A glutamate in a loop of the target, a bacterial cupin domain-containing protein, lies where the heavy and light chains of an antibody Fv converge. Nearby strands offer a mix of acidic, basic and small hydrophobic side chains. All structures and binding outcomes here come from computation, and none has been measured.

Target sequence: MKEITDGGYLELVSEFEVAGGGLVDPHSHPTHEFYYVTSGRGLMTIDGEEREIAQGDLVHIPPNLVHSLRPVSEHAPIHCFCFAVGLAGTNAVDYTNH

Starting antibody: VH: QVHLQQSGAELMKPGASVKISCKATGYTFTWFFMEWVKQRPGHGLEWLGEINPKRGTAHYNEKFKGKATFTTDTSSNTAYMQLSSLTSEDSAVYYCSRMILVTDKNYWGQGTSVTVSS VL: DIVMTQATPSIPVTPGESVSISCRSNKSLLNSGGKYLLYWFLQRPGQSPRLLIFRASNRASGVPDRFSGSGSGTAFTLRISRVEAADVGIYFCLQNMQGPLTFGAGTKLELK

A model of the two together, with the target as the first chain:
């Protein structure tokens, strides 16, 4: 499938949860990142634009755009499946602790 | 510049149905859930439920399940609420609202009065 | 459902006075993060509701500092210092601790 990714490569593949009242702090990275919402609802911010996301949504985060996510509930979490596609010719990005 | 414009007042007979509209401007309609709220004197405000315009899926307050039905038309950026089998207890002002309580930003329509008379 | 009670339906006031509006819940509104999920709205005559206070004590953008919220657990108070004519209307509390969202019946603030 690499020939259909326009020279990109698959990096981070993970699942994450944001507890009710929690926040994925604003950050950016040089990859295409995707959140697939597996349960819950969230307020997704990308490059200053907010939108609600819910179960079944696939969210694309373009390279180098600042983004954050919080559940819309103070008590119920949002759970996502996440993966990223690296750009050809860029340095690898460490997604585990940055 | 988010604006929610509701349809006008309705005078209805018991047993009829009524459909109220809420037209959204100033934002991307499918990016936010729409809430519906009922107001009667002495009962304050009652949350009826919400709809996800992107998916057309609604969640109802159990108290109003079967009474209220939510739909959207994404081509006109309009949310609708239908009330069925009207009784005098359905006489109220109804609001649509884009309300996300984890933020301090919320927007309300101007309200639609429904009066049910014999 | 969480029941929200505003025991006083109407409070007459004179401009310049201070007033307190009470709201009680039948269950704690404290979440695991230490926040009280209690909100205050004002509805002026002929207008839709407007958020004043979120999470018990935080003023929404554009709300004057003469409005303040306090309380904990199941008992909450909205205080309005130096009441003005523009403060006339119905004040509602709302809980977001547990679905469905529930409001108090409202407390009407009116000039003497």

Antibody residues carry HC or LC for the heavy or light chain and are numbered sequentially along each, while unprefixed residues belong to the target. That loop glutamate is Glu74. Each variant is built on and compared with the reference, the best design so far.

## LC N31D/N96A

LC Asn31, in CDR-L1, hydrogen bonds to the backbone of Glu74, while LC Asn96, in CDR-L3, grazes His75. What happens when the first becomes acidic and the second shrinks to alanine?

The variant is expected to be a much weaker binder, and it cannot be placed reliably on the target. Aspartate may lose the amide's hydrogen bond and repel Glu74, but the two edits cannot be separated.

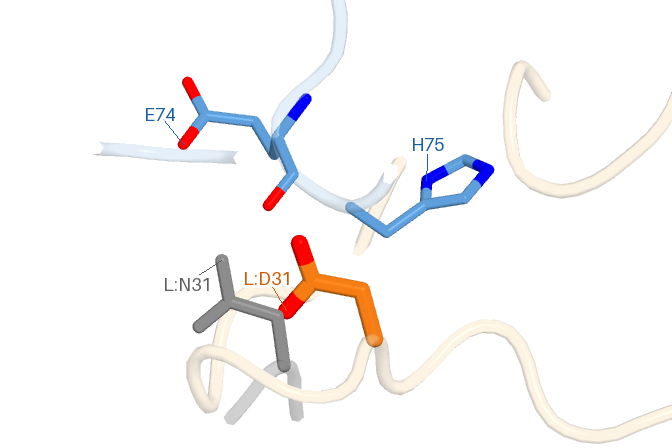
LC N31D near Glu74 and His75, with the old side chain in gray, the new one in orange and target residues in blue. In every panel, a dashed line is a polar contact in that particular model; the text counts only contacts that most of the models share.

## HC F32I

HC Phe32, in CDR-H1, rests against Glu50 and Arg51 on a target strand. Can a branched hydrophobic side chain stand in for the ring?

The edit is predicted to diminish binding. Isoleucine contacts Arg51 and Glu52 but leaves Glu50, and HC Phe33 loses Ala54, although HC Ile100 gains Leu43. A flat ring probably covers this strand better.

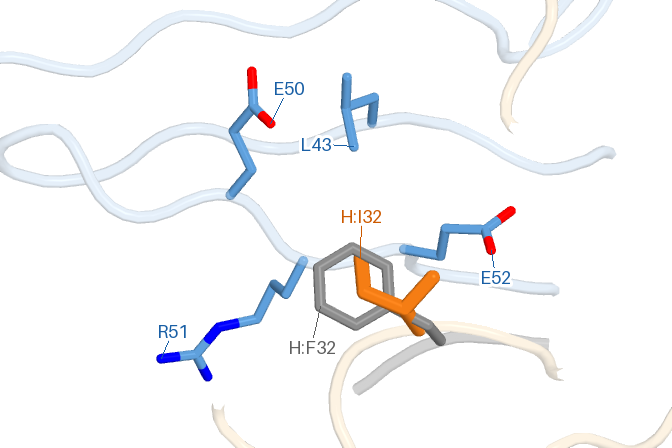
HC F32I with Leu43, Glu50, Arg51 and Glu52.

## HC F32L/R55N

Here leucine replaces the ring lying on Glu50 and Arg51. Asparagine replaces HC Arg55 of CDR-H2, which forms a salt bridge with Asp57 and hydrogen bonds to the backbone of Gln55 and Gly56. Will the interface accept both?

The pair is predicted to destabilize the complex severely, leaving no trustworthy binding geometry. Asparagine lacks arginine's charge and reach, a plausible cost, though losing the ring may also contribute.

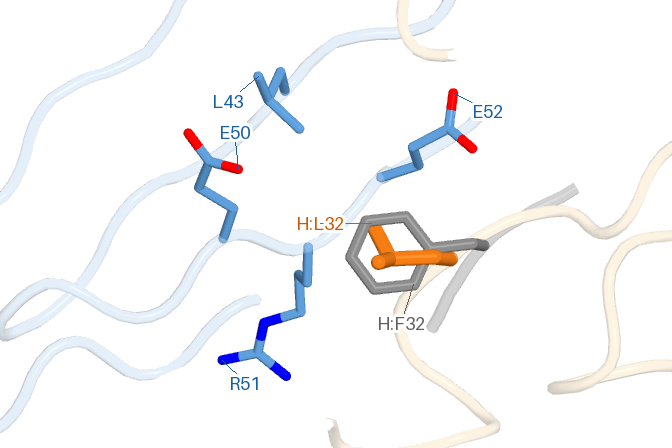
HC F32L with Leu43, Glu50, Arg51 and Glu52.

## HC W31H

HC Trp31, in CDR-H1, lies against Glu49 and Arg51 and shares a backbone hydrogen bond with Glu52. How does a smaller, more polar ring fare?

It outperforms in silico, and the variant becomes the reference. Histidine keeps the Arg51 contact and the backbone bond while giving up Glu49. A compact polar ring may suit these charged neighbors better than a bulky indole.

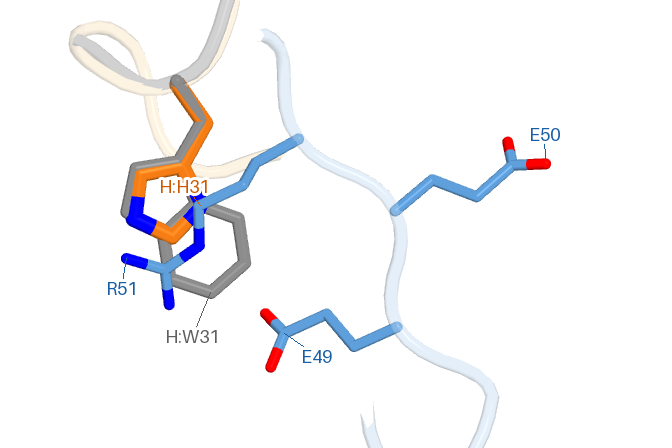
HC W31H with Glu49, Glu50 and Arg51.

## HC T103M

HC Thr103, in CDR-H3, only just reaches Leu43. Is a longer, hydrophobic methionine an advantage?

This edit is expected to reduce affinity. Methionine does settle against Leu43, and LC Asn96 gains a backbone bond to His75. However, salt bridges from HC Lys105 to Glu50 and from LC Lys35 to Glu74 disappear, perhaps outweighing those gains.

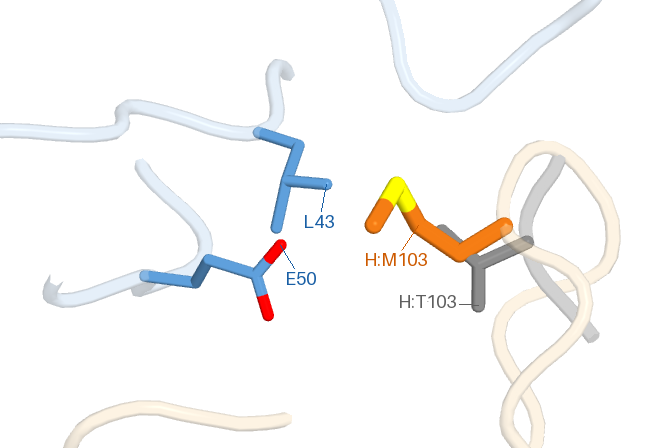
HC T103M with Leu43 and Glu50.

## HC F32I/N52R

Isoleucine again replaces the ring on Glu50 and Arg51, now alongside arginine at HC Asn52, a CDR-H2 residue that skims Ala54. What does the added positive charge do?

The variant underperforms in silico. HC Arg52 forms a salt bridge with Asp57, and HC Thr28 and HC His31 hydrogen bond to Glu49. Yet isoleucine again leaves Glu50, and contacts with Gly56, Glu52 and Glu74 are lost elsewhere. Asp57 already pairs with HC Lys54 and HC Arg55, so another partner may add little.

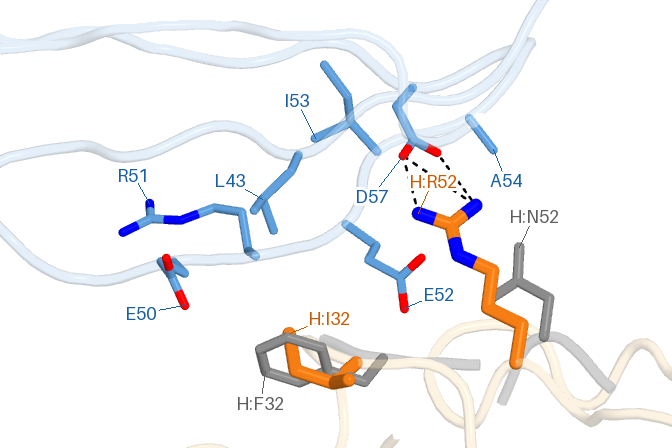
HC F32I/N52R with Glu50, Arg51, Glu52, Ala54 and Asp57.

## LC N96D

LC Asn96 makes only glancing contact with His75. Does an acid of nearly the same shape change anything?

The edit is predicted to boost binding and joins HC W31H in the reference. LC Asp96 forms a backbone hydrogen bond to His75, and LC Leu37 now touches that histidine too. The carboxylate may help seat the target loop, since that backbone bond also appeared with HC T103M and seems insufficient on its own.

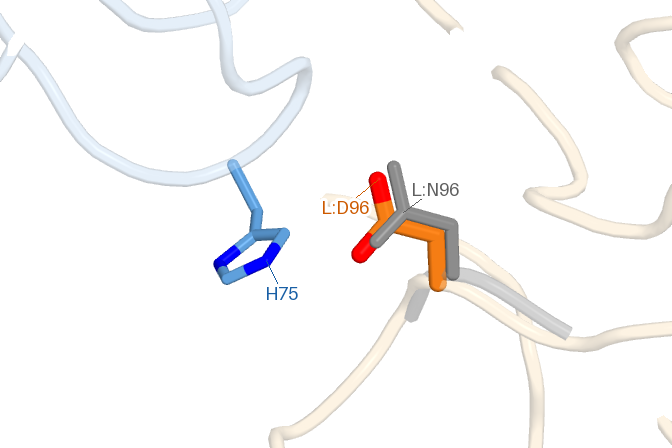
LC N96D beside His75.

## LC L37Y

LC Leu37, in CDR-L1, leans on Glu74 and His75. What comes of a larger ring bearing a hydroxyl?

The result is expected to be a weaker binder. Tyrosine keeps both contacts and adds a hydrogen bond to the Glu74 backbone, so the contacts do not explain the decline. Its bulk may be awkward here.

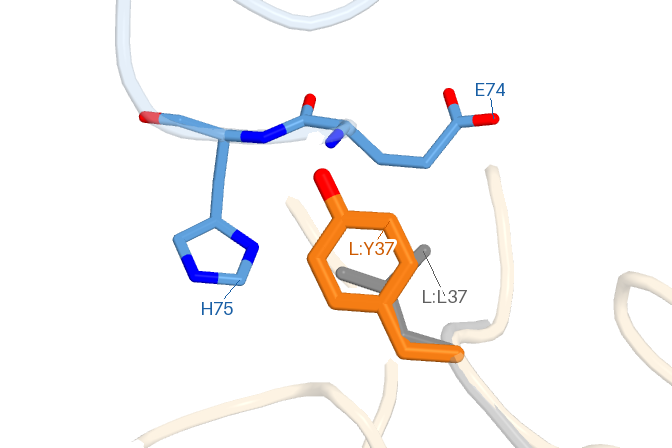
LC L37Y with Glu74 and His75.

## HC F32R

In the current reference, HC Phe32 spans Glu50, Arg51 and Glu52. With acids on either side, how does arginine compare?

It is predicted to diminish binding sharply. Arginine forms a salt bridge with Glu50, hydrogen bonds to its backbone and still touches Glu52, but it abandons Arg51. Broad aromatic coverage seems worth more than an ion pair, and Arg51 may repel the new charge.

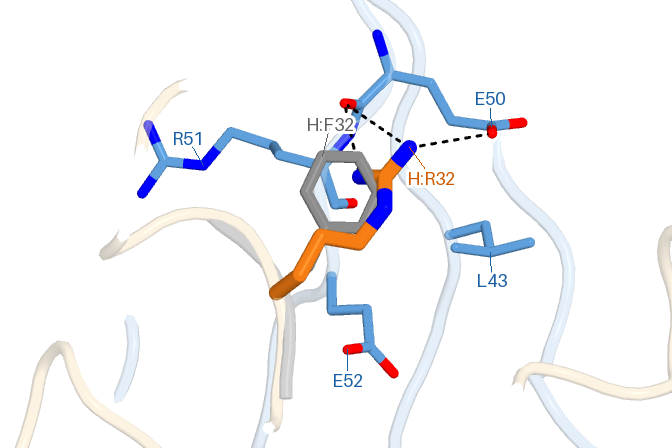
HC F32R with Leu43, Glu50, Arg51 and Glu52.

## HC F32R/V102W

The same ring on Glu50 through Glu52 becomes arginine, while tryptophan replaces HC Val102, which sits in CDR-H3 against Val72, Ser73 and Glu74. Where does this combination land?

It underperforms the reference in silico, though by less than HC F32R alone. The arginine again pairs with Glu50. Tryptophan contacts Leu43, Arg70 and Glu74 and hydrogen bonds to the backbone of Pro71 and Val72, while LC Arg55 ends up near the like-charged Arg70. Tryptophan apparently offsets part of the cost, but it is never tested with HC Phe32 intact.

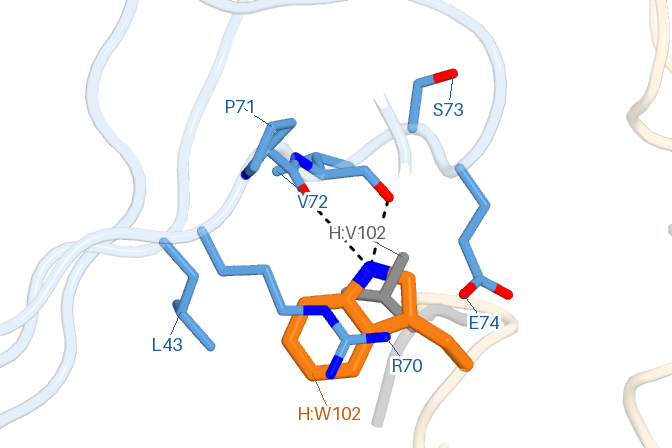
HC V102W with Leu43, Arg70, Pro71, Val72, Ser73 and Glu74.

## HC V102L with LC D96E

HC Val102 touches Val72 through Glu74, and LC Asp96 has its backbone bond to His75. What if each grows by one carbon?

Together the edits are expected to reduce affinity greatly. Leucine shifts to Leu43 and Arg70, glutamate loses the bond and merely brushes Val72 and His75, and HC Ile100 lets go of Val72. The hold on the target loop seems to loosen, and either edit could be responsible.

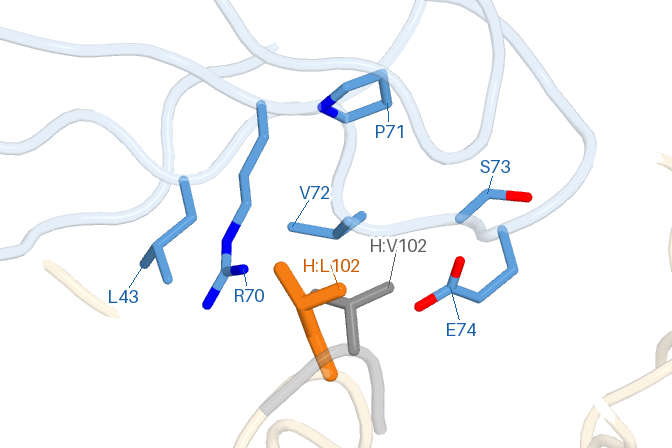
HC V102L with Leu43, Arg70, Val72, Ser73 and Glu74.

## HC F33E with LC Y39T

HC Phe33, in CDR-H1, contacts Arg41, Glu52 and Ala54 and has a backbone bond to Glu52. LC Tyr39, in CDR-L1, lightly touches Glu74. Can glutamate and threonine take over from these rings?

The variant is predicted to destabilize the complex drastically, and no dependable arrangement emerges. Glutamate could pair with Arg41, but it would also face Glu52 and remove a broad hydrophobic surface. The tyrosine's loss may matter as well.

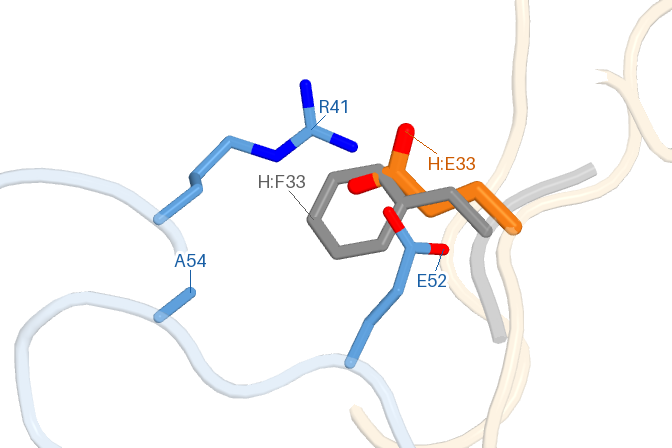
HC F33E with Arg41, Glu52 and Ala54.

## LC Q98N

LC Gln98, in CDR-L3, has no lasting contact with the target. Does shortening it matter?

Predicted binding is essentially unchanged, and the reference stays. Asparagine makes no persistent contact either, which probably explains the indifference.

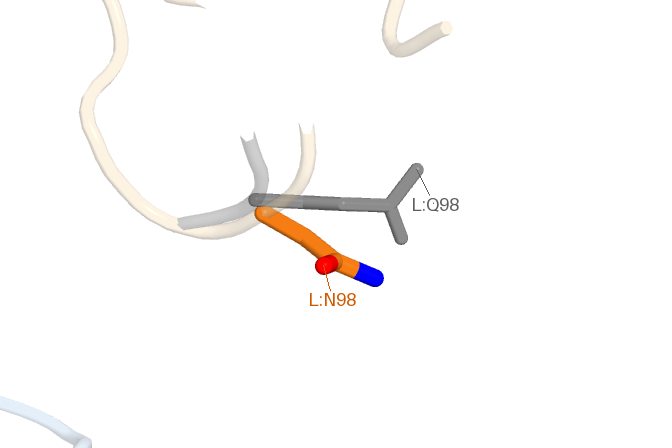
LC Q98N, with no target residue close enough to be drawn.

## LC M97V

LC Met97, also in CDR-L3, now just grazes His75. What does a short, branched valine do there?

The variant performs about equally in silico and is not kept. Valine touches His75 just as lightly, and HC Val102 gains a backbone bond to Arg70 without evident benefit. The methionine side chain seems to contribute little.

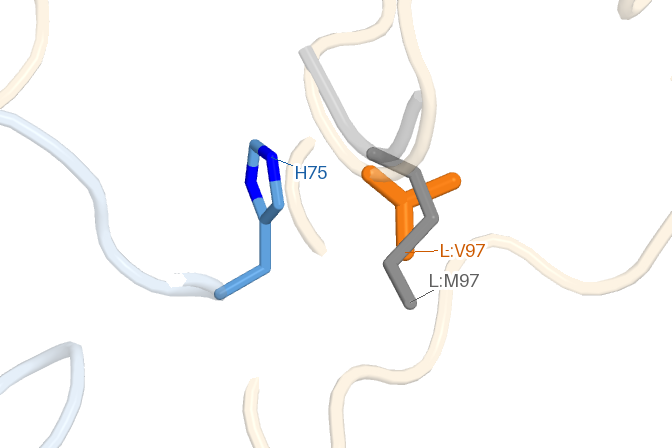
LC M97V beside His75.

## LC Y39Q

LC Tyr39 sits at the margin of Glu74. Can glutamine, also polar, fill its place?

This single edit is expected to make a far weaker binder. Glutamine has no consistent target contact, but losing so light a touch hardly explains the drop. The ring may support the surrounding antibody loops, which would also fit the outcome of the variant containing LC Y39T.

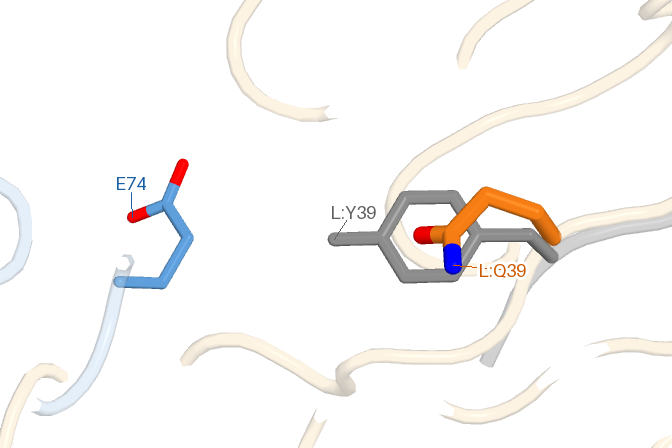
LC Y39Q beside Glu74.

## LC L37A/M97R

LC Leu37 rests on Glu74 and His75, and LC Met97 skims His75. How does the complex respond to alanine at the first and arginine at the second?

The pair is expected to enhance affinity and becomes the reference. Alanine retains only Glu74, and arginine remains at the fringe of His75. Elsewhere, HC Glu35 gains a salt bridge with Arg41, LC Asn31 hydrogen bonds to Glu74, and HC Val102 trades Ser73 for a backbone bond to Arg70. Less bulk may let the loop settle, or the positive charge may suit this acidic surface, but neither edit is tested alone.

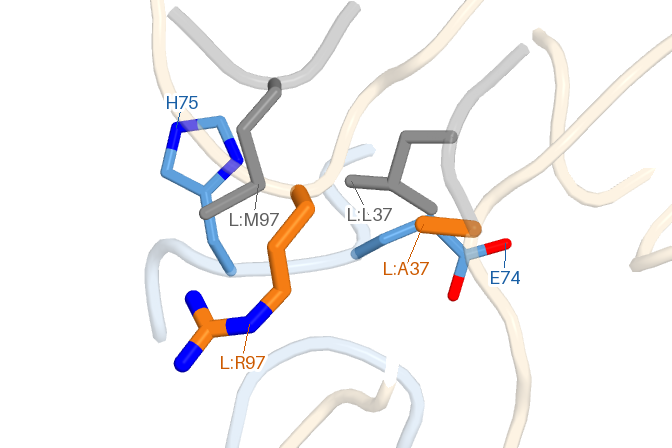
LC L37A/M97R with Glu74 and His75.

## The resulting design

The best design overall carries HC W31H and LC L37A/N96D/M97R. It is expected to be a much stronger binder than the starting antibody, and its interface is modelled with confidence.

Final sequence: VH: QVHLQQSGAELMKPGASVKISCKATGYTFTHFFMEWVKQRPGHGLEWLGEINPKRGTAHYNEKFKGKATFTTDTSSNTAYMQLSSLTSEDSAVYYCSRMILVTDKNYWGQGTSVTVSS VL: DIVMTQATPSIPVTPGESVSISCRSNKSLLNSGGKYALYWFLQRPGQSPRLLIFRASNRASGVPDRFSGSGSGTAFTLRISRVEAADVGIYFCLQDRQGPLTFGAGTKLELK

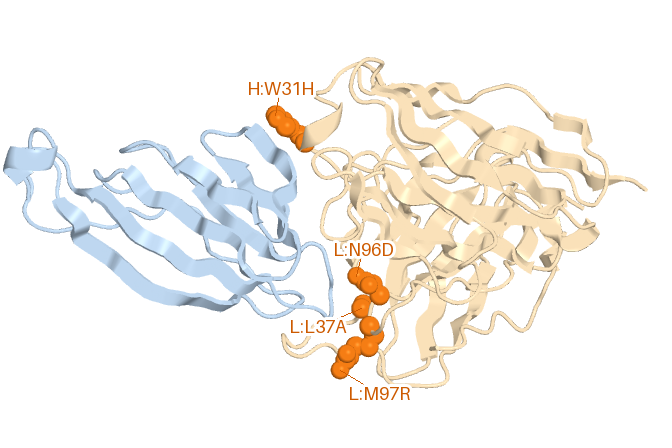
The whole final complex, with the target in pale blue, the antibody in pale orange and side chains that differ from the start as orange spheres.

## What this target wants

Along the Glu50 to Ala54 strand, the predictions favor rings: histidine at HC 31 and phenylalanine at HC 32, with HC Phe33 retained beside them. The modelled complex surrounds these with complementary charges. HC Glu35 and HC Glu50 meet Arg41, HC Lys54 and HC Arg55 meet Asp57, and HC Lys105 meets Glu50.

At the Val72 to His75 loop, the favored design keeps hydrophobic HC Ile100 and HC Val102 against Val72 and offers Glu74 polar partners in LC Asn31, LC Tyr39 and LC Arg55. A short acid at LC 96 suits His75, and alanine at LC 37 is favored when paired with arginine at LC 97. LC 97 and LC 98 appear tolerant of the edits tried.

The predictions argue against isoleucine or arginine at HC 32, methionine at HC 103, tyrosine at LC 37 and removal of the LC Tyr39 ring. An added salt bridge or hydrogen bond is not enough to improve predicted binding here, especially when it displaces existing contacts.